# A nanobody against a Calditerricola peptidoglycan binding-like domain

The site on this peptidoglycan binding-like domain-containing protein from Calditerricola satsumensis mixes aromatic and aliphatic side chains with charged groups and exposed backbone. A binder has to cover the oily parts without leaving buried polar groups short of hydrogen bonds. All structures and binding effects described here were predicted by computation, and none was measured.

Target sequence: MVIDGPLFGYAGVEYRKLVRGDRGSLVVLVQNRLRAAGYYKGSCHGVFDGATEYAVKRFQRAWGLPVTGLIGWQDYVALGLIE

Starting nanobody: QVQLQESGGGLVQAGGSLRLSCAASGRTDSILLSGWFRQAPGKEREFVAAISRNGSITNYADSVKGRFTISRDNAKNTVYLQMNSLKPEDTAVYYCAALSVSSDGLLDEYWGQGTQVTVSS

A model of the two together, with the target as the first chain:
Amino acid sequence: MVIDGPLFGYAGVEYRKLVRGDRGSLVVLVQNRLRAAGYYKGSCHGVFDGATEYAVKRFQRAWGLPVTGLIGWQDYVALGLIE
Amino acid sequence: QVQLQESGGGLVQAGGSLRLSCAASGRTDSILLSGWFRQAPGKEREFVAAISRNGSITNYADSVKGRFTISRDNAKNTVYLQMNSLKPEDTAVYYCAALSVSSDGLLDEYWGQGTQVTVSS
Repeated sequence: MVIDGPLFGYAGVEYRKLVRGDRGSLVVLVQNRLRAAGYYKGSCHGVFDGATEYAVKRFQRAWGLPVTGLIGWQDYVALGLIE
Repeated sequence: QVQLQESGGGLVQAGGSLRLSCAASGRTDSILLSGWFRQAPGKEREFVAAISRNGSITNYADSVKGRFTISRDNAKNTVYLQMNSLKPEDTAVYYCAALSVSSDGLLDEYWGQGTQVTVSS
């Protein structure tokens, strides 16, 4: 089910897990969605920092997802980043 | 924009079964994840089970694994919780919840009003 390492496959496409230290527009989107749902309190600056990781863990605990602090395949689905 | 209505709660003896239903209306195609939560008197609300729109995710709290099954009927926009081998500690108000993406791309949580489940010994 869950693939070890930095990538995962979903519906025939490989995706990169998002982890602390990552940057970019996908991190901005994650931050925006977590903030809208009440899990993230910071600005959506596009840097996967400690506050972002904490918010990810809060979200994962709330919805029974693996509490990893990173964005893996279940988190992509739950956040609407993939179908 | 999403409305959720629980049904199926009631009084049942320990060892019995109940099936809860959660009917969704409104922007149901925007739902990403549906779940069941429960809150017993004097306790914080806790996660019970979740299912994704396509069924790729089915997750359970450790306390209910092997006894409860979450499922969905997409044609009816309804999510079910089959609760078997019920114990007095399962007594709680059960809430249906949905995690939905708005047209603006923002994530929102919607909650039903709850249905009481009481398990007598």

Numbering runs sequentially along each chain rather than following an antibody scheme. Each step mutated the baseline, the best nanobody up to that point, and was compared with it.

## Around the target's Trp63

Step 1 introduced Ala98Asn in CDR3, where alanine only grazed the target's Trp63. The modelled interface was essentially unchanged, and the baseline stayed. Asparagine made equally little contact, although binder Ser56 gained a hydrogen bond to target Tyr10.

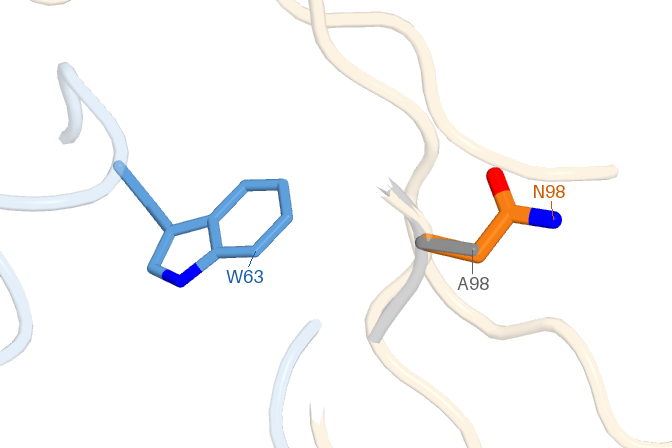
Ala98Asn beside target Trp63, with the old side chain gray, the new one orange and target residues blue. These views use one predicted model apiece and draw its polar contacts as dashes; only those that persist from model to model count as bonds in the text.

Step 2, Ala50Ile, replaced a CDR2 alanine that also only brushed target Trp63. The modelled interface improved, making this the baseline. Isoleucine packed against the target's Trp63 and Leu65, probably filling hydrophobic space that alanine had left open.

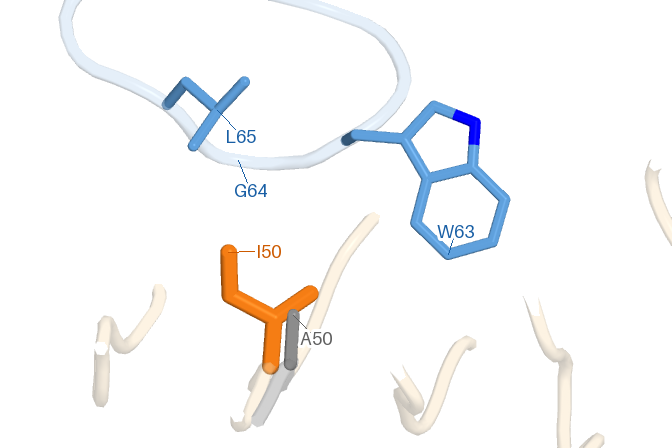
Ala50Ile with target Trp63, Gly64 and Leu65.

In step 3, Leu33His changed a CDR1 leucine lying against target Trp63 and Ala78. The variant was expected to be a much weaker binder and was dropped. Histidine touched the target's Val77 and Ala78 but not Trp63, and its polar ring may have suited this oily patch poorly.

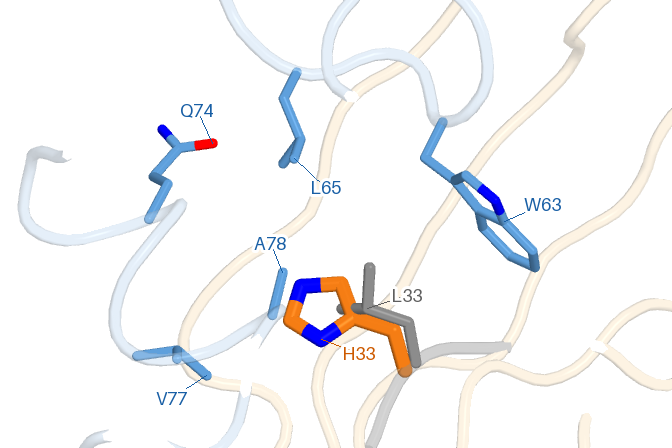
Leu33His with target Trp63, Leu65, Gln74, Val77 and Ala78.

## The CDR2 and CDR3 contacts

Step 4 combined Ile50Lys, Leu99Ser and Leu107Tyr. On the target, Ile50 had contacted Trp63 and Leu65, Leu99 had met Phe59 and Trp63, and Leu107 had rested on Arg33. The modelled interface deteriorated sharply, and the set was discarded. No reliable binding arrangement emerged. Putting a charge and a small polar group into hydrophobic positions could explain this, but no single mutation can be blamed.

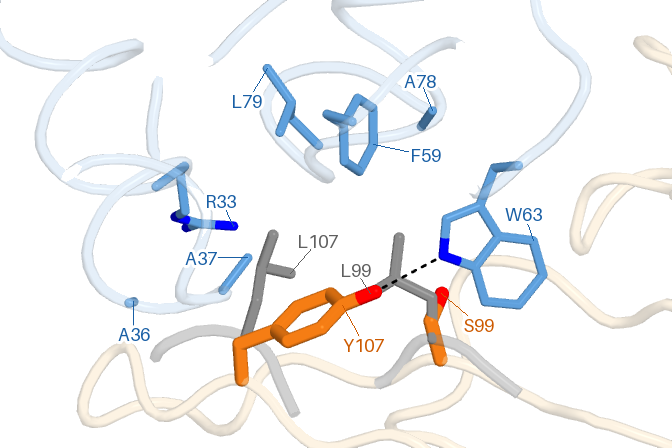
Leu107Tyr and Leu99Ser near target Arg33, Ala37, Phe59 and Trp63.

Step 5 was Glu109Pro, at a CDR3 glutamate that packed against and hydrogen-bonded to both Tyr39 and Trp63 of the target. A far weaker binder was predicted, so glutamate stayed. Proline retained only packing against Trp63. It cannot accept hydrogen bonds from the tyrosine hydroxyl and indole NH as a carboxylate can, and its rigid ring may also have distorted the loop.

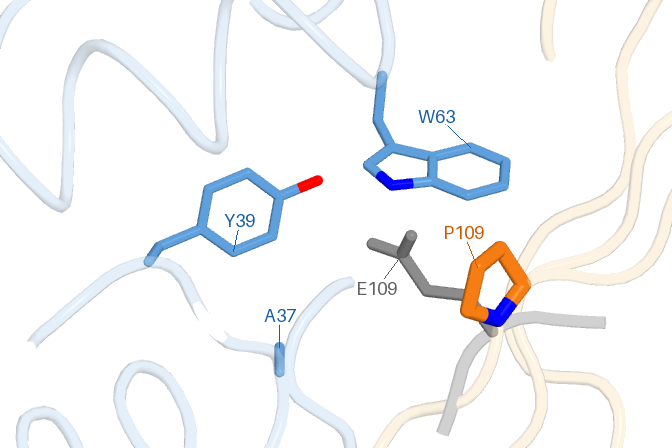
Glu109Pro with target Ala37, Tyr39 and Trp63.

Step 6 brought together Ser56Met, Asn59Ala and Glu109Met. All three original residues formed hydrogen bonds with the target: Ser56 with Tyr10, Asn59 with Gln74 and the Gly64 backbone, and Glu109 with Tyr39 and Trp63. The modelled interface deteriorated severely, leaving the baseline in place. The nanobody could not be positioned with confidence, plausibly because several polar anchors disappeared at once.

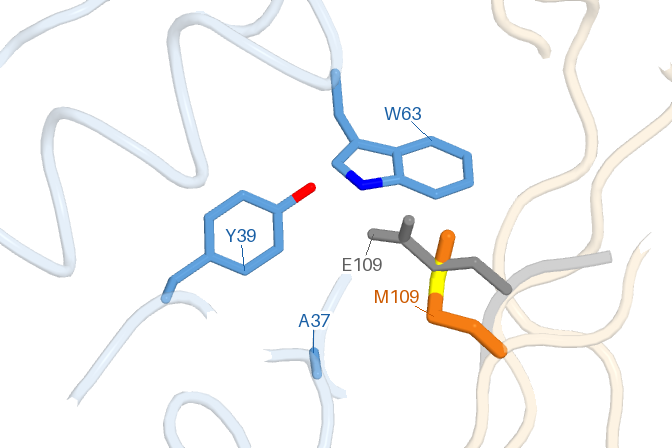
Glu109Met with target Ala37, Tyr39 and Trp63.

Step 7 installed aromatic rings through Ser52Trp, Asn54Phe and Leu99Tyr. Ser52 had skimmed target Val77, Asn54 had hydrogen-bonded to target Tyr10, and Leu99 had sat against target Phe59 and Trp63. This variant was expected to bind far more weakly and was set aside. Its placement was uncertain. The added bulk may have crowded the interface, though the three effects could not be separated.

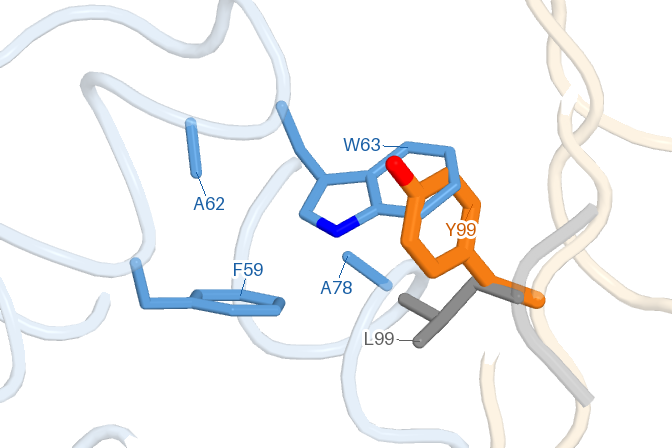
Leu99Tyr near target Phe59, Ala62, Trp63 and Ala78, with the variant laid onto the earlier design's pose.

## Target Arg33 and the flanks of Trp63

Step 8, Val101Ile, lengthened a CDR3 side chain that scarcely reached the target's Arg33. The result was expected to be a stronger binder and became the baseline. Isoleucine packed against that arginine, whose hydrocarbon stem offers a nonpolar surface that the extra carbon probably helped to reach.

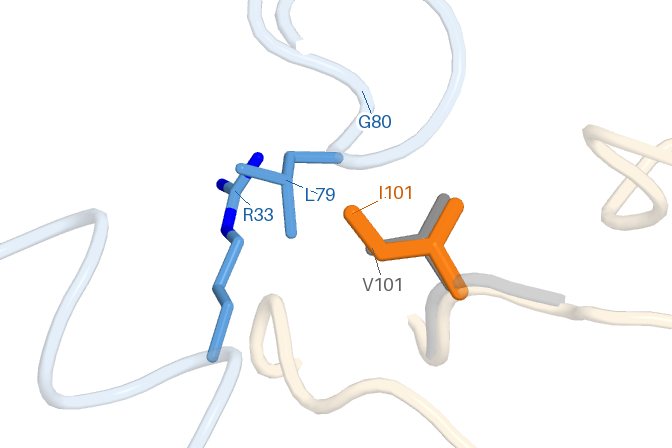
Val101Ile with target Arg33, Leu79 and Gly80.

Step 9 tried Leu33Tyr, again replacing the leucine on target Trp63 and Ala78. The modelled interface deteriorated, and leucine was retained. Tyrosine met the target's Leu65, Val77 and Ala78 and hydrogen-bonded to its Gln74 backbone, but missed Trp63. Binder Asn54 and Ser56 each lost a hydrogen bond as well. The larger ring may have lacked room beside binder Ile50.

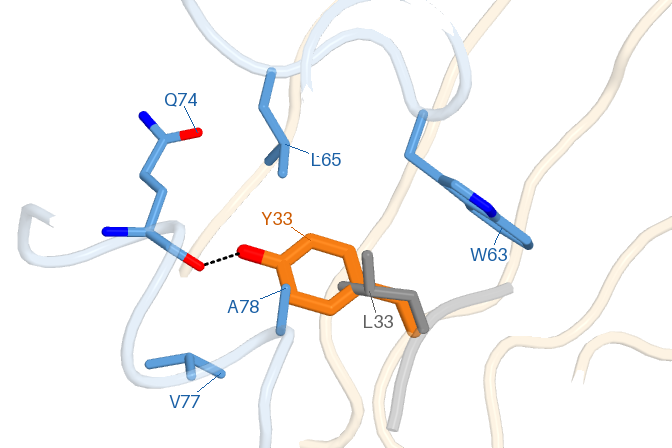
Leu33Tyr with target Trp63, Leu65, Gln74, Val77 and Ala78.

Step 10 combined Ser56Tyr, Ala97Ile and Glu109Met. Ser56 had engaged target Tyr10, Ala97 had packed on target Trp63, and Glu109 had hydrogen-bonded to target Tyr39 and Trp63. Predicted binding was much weaker, and the variant was dropped. The nanobody adopted a different orientation, with Met109 on the target's Ser25, Leu26 and Leu29, while Tyr56 and Ile97 made no consistent contact. Lost hydrogen bonds and extra bulk could both have contributed.

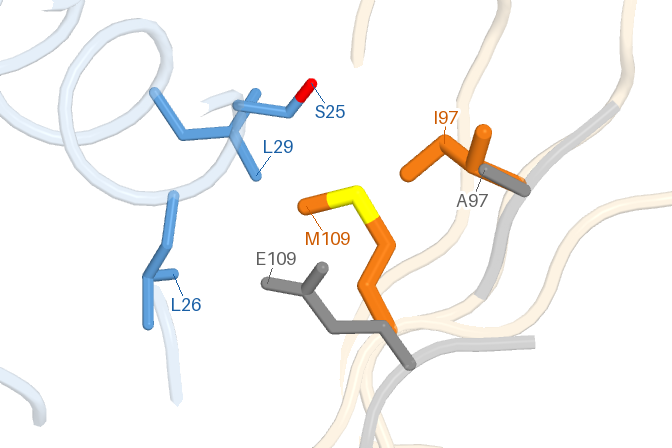
Glu109Met and Ala97Ile with target Ser25, Leu26 and Leu29, showing the old binder laid onto the new pose.

Step 11 put Ala98Tyr at the position that grazed target Trp63. Predicted binding stayed about level, so the baseline stood. Even tyrosine hardly touched the tryptophan, suggesting that this side chain pointed away from the target.

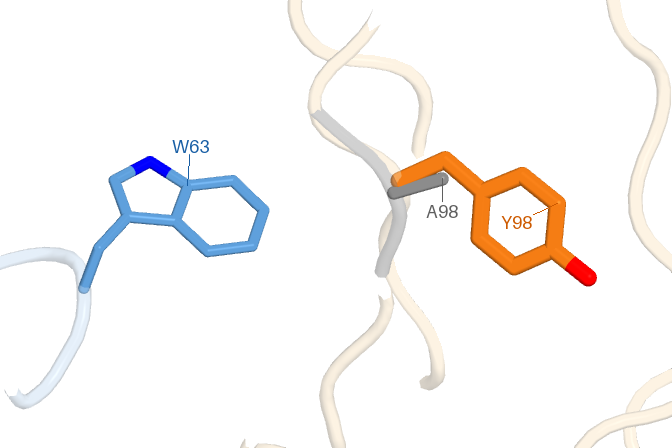
Ala98Tyr beside target Trp63.

Step 12, Ala98His, replaced the same lightly touching alanine. The modelled interface held steady, and alanine was kept. Histidine also remained marginal to target Trp63, consistent with a position that contributed little whatever its chemistry.

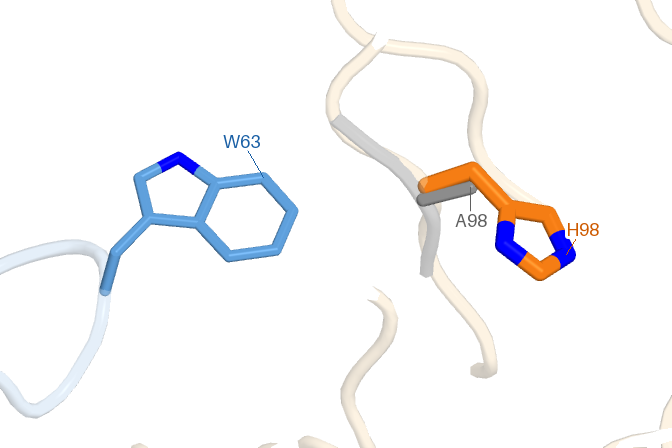
Ala98His beside target Trp63.

## CDR1 and the rim of the site

Step 13 combined Leu32Ser, Leu33Tyr and Ile50Ala. On the target, Leu32 had touched Gly80, Leu33 had contacted Trp63 and Ala78, and Ile50 had covered Trp63 and Leu65. The modelled interface improved, and all three mutations entered the baseline. Ser32 hydrogen-bonded to the target's Ala78 backbone. Tyr33 packed against target Trp63, Leu65 and Ala78 and hydrogen-bonded to the Trp63 backbone, while Ala50 made little contact.

The contrast with step 9 suggests that shrinking binder residue 50 let tyrosine take over the space isoleucine had filled. Residue 32 changed too, however, so the gain belongs to the combination.

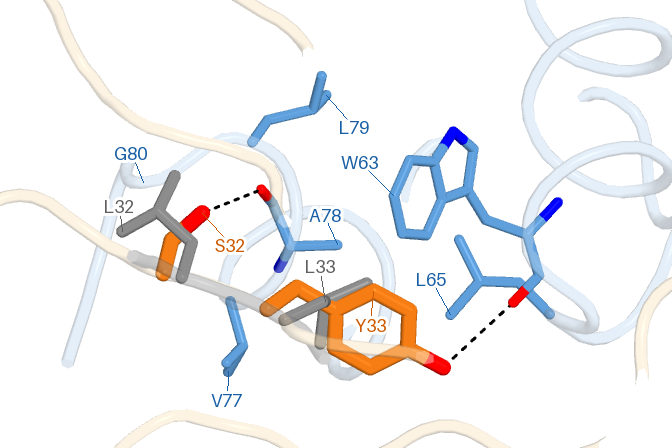
Leu33Tyr and Leu32Ser with target Trp63, Leu65, Ala78 and Gly80.

Step 14, Leu106Asp, put a charge where a CDR3 leucine rested on target Ala36. The variant was expected to bind about as well and was not adopted. Aspartate kept that contact, perhaps because its carboxylate could remain in water at the rim.

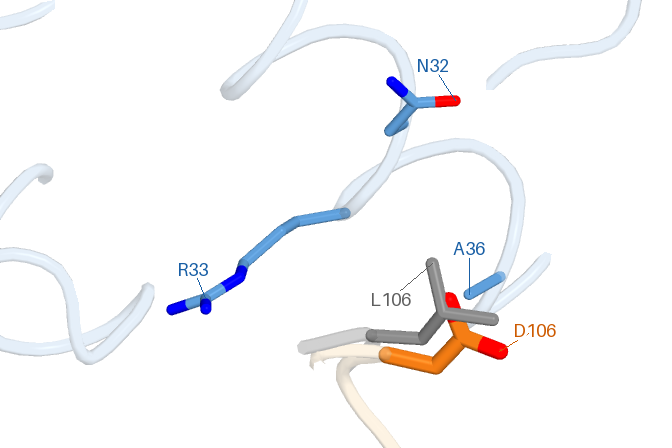
Leu106Asp with target Asn32, Arg33 and Ala36.

In step 15, Ser32Val replaced the serine bonded to the target's Ala78 backbone. The modelled interface changed little, and serine stayed. Valine traded the hydrogen bond for packing against target Gly80, so that bond did not appear essential.

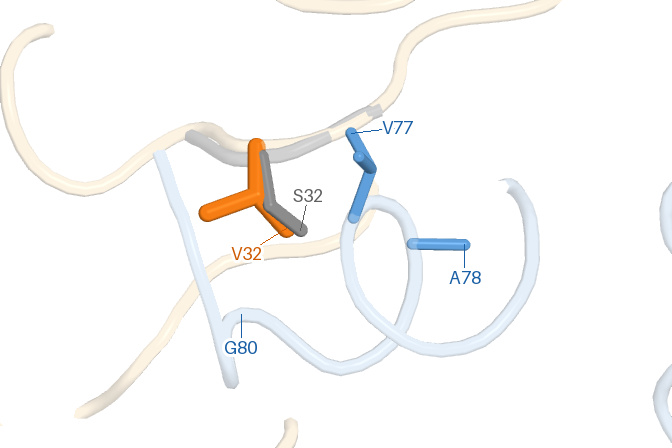
Ser32Val with target Val77, Ala78 and Gly80.

Step 16, Leu107Val, shortened a CDR3 residue lying on target Arg33 and Ala37. A weaker binder was predicted, and the baseline was kept. Valine touched both residues and target Ala36, while binder Leu106 lost its contact with Ala36. These contacts do not clearly explain the decline, although valine's branching near the backbone may have fitted less well.

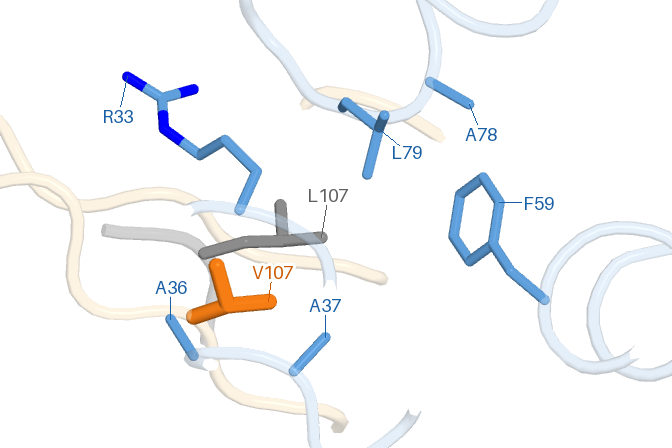
Leu107Val with target Arg33, Ala36 and Ala37.

Step 17, Ile57Val, trimmed a CDR2 residue packed against target Trp73, Gln74 and Val77. The modelled interface was about the same, and isoleucine remained. Valine reached the same partners, so the extra carbon seemed dispensable.

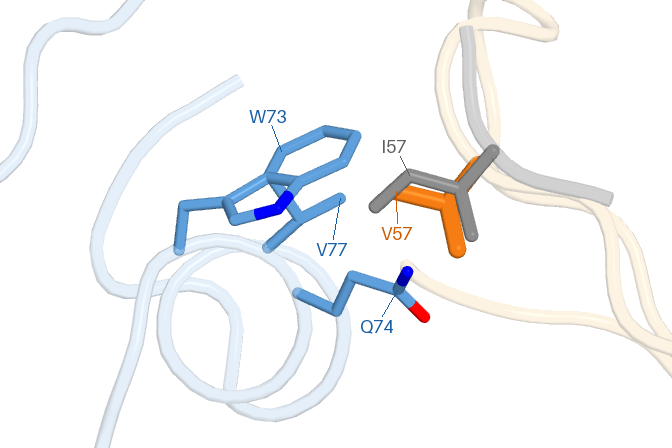
Ile57Val with target Trp73, Gln74 and Val77.

## The assembled complex

The best design came from step 13. It carried Leu32Ser, Leu33Tyr and Val101Ile, with residue 50 back at its original alanine. Its interface was confidently modelled, and it was expected to be a much stronger binder than the starting nanobody.

Final nanobody: QVQLQESGGGLVQAGGSLRLSCAASGRTDSISYSGWFRQAPGKEREFVAAISRNGSITNYADSVKGRFTISRDNAKNTVYLQMNSLKPEDTAVYYCAALSISSDGLLDEYWGQGTQVTVSS

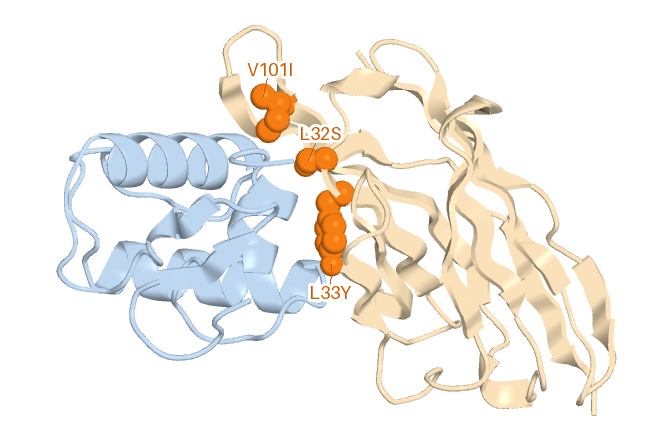
The whole final complex, with the target pale blue, the binder pale orange and side chains that differ from the start as orange spheres.

## What this target wants

The predictions favor enclosing the target's Trp63 with nonpolar surface, supplied by binder Tyr33, Ala97, Leu99 and framework Phe37 and Phe47. Binder positions 33 and 50 are best chosen together: leucine paired well with isoleucine, and tyrosine with alanine in the presence of Ser32. Near target Arg33, isoleucine at binder 101 and leucine at 107 were each preferred to valine.

The modelled polar anchors were binder Glu109, bonded to target Tyr39 and Trp63, and binder Asn54, Ser56 and Asn59, bonded to target Tyr10 and Gln74. Every variant that replaced any of them was predicted to be far weaker, though only Glu109 was changed alone. Binder positions 32, 57, 98 and 106 offered more freedom.

The predictions argue against histidine at binder 33, tyrosine there alongside Ile50, and proline at 109. They also disfavor adding several bulky residues at once, or replacing several hydrophobic contacts around target Trp63 with polar ones.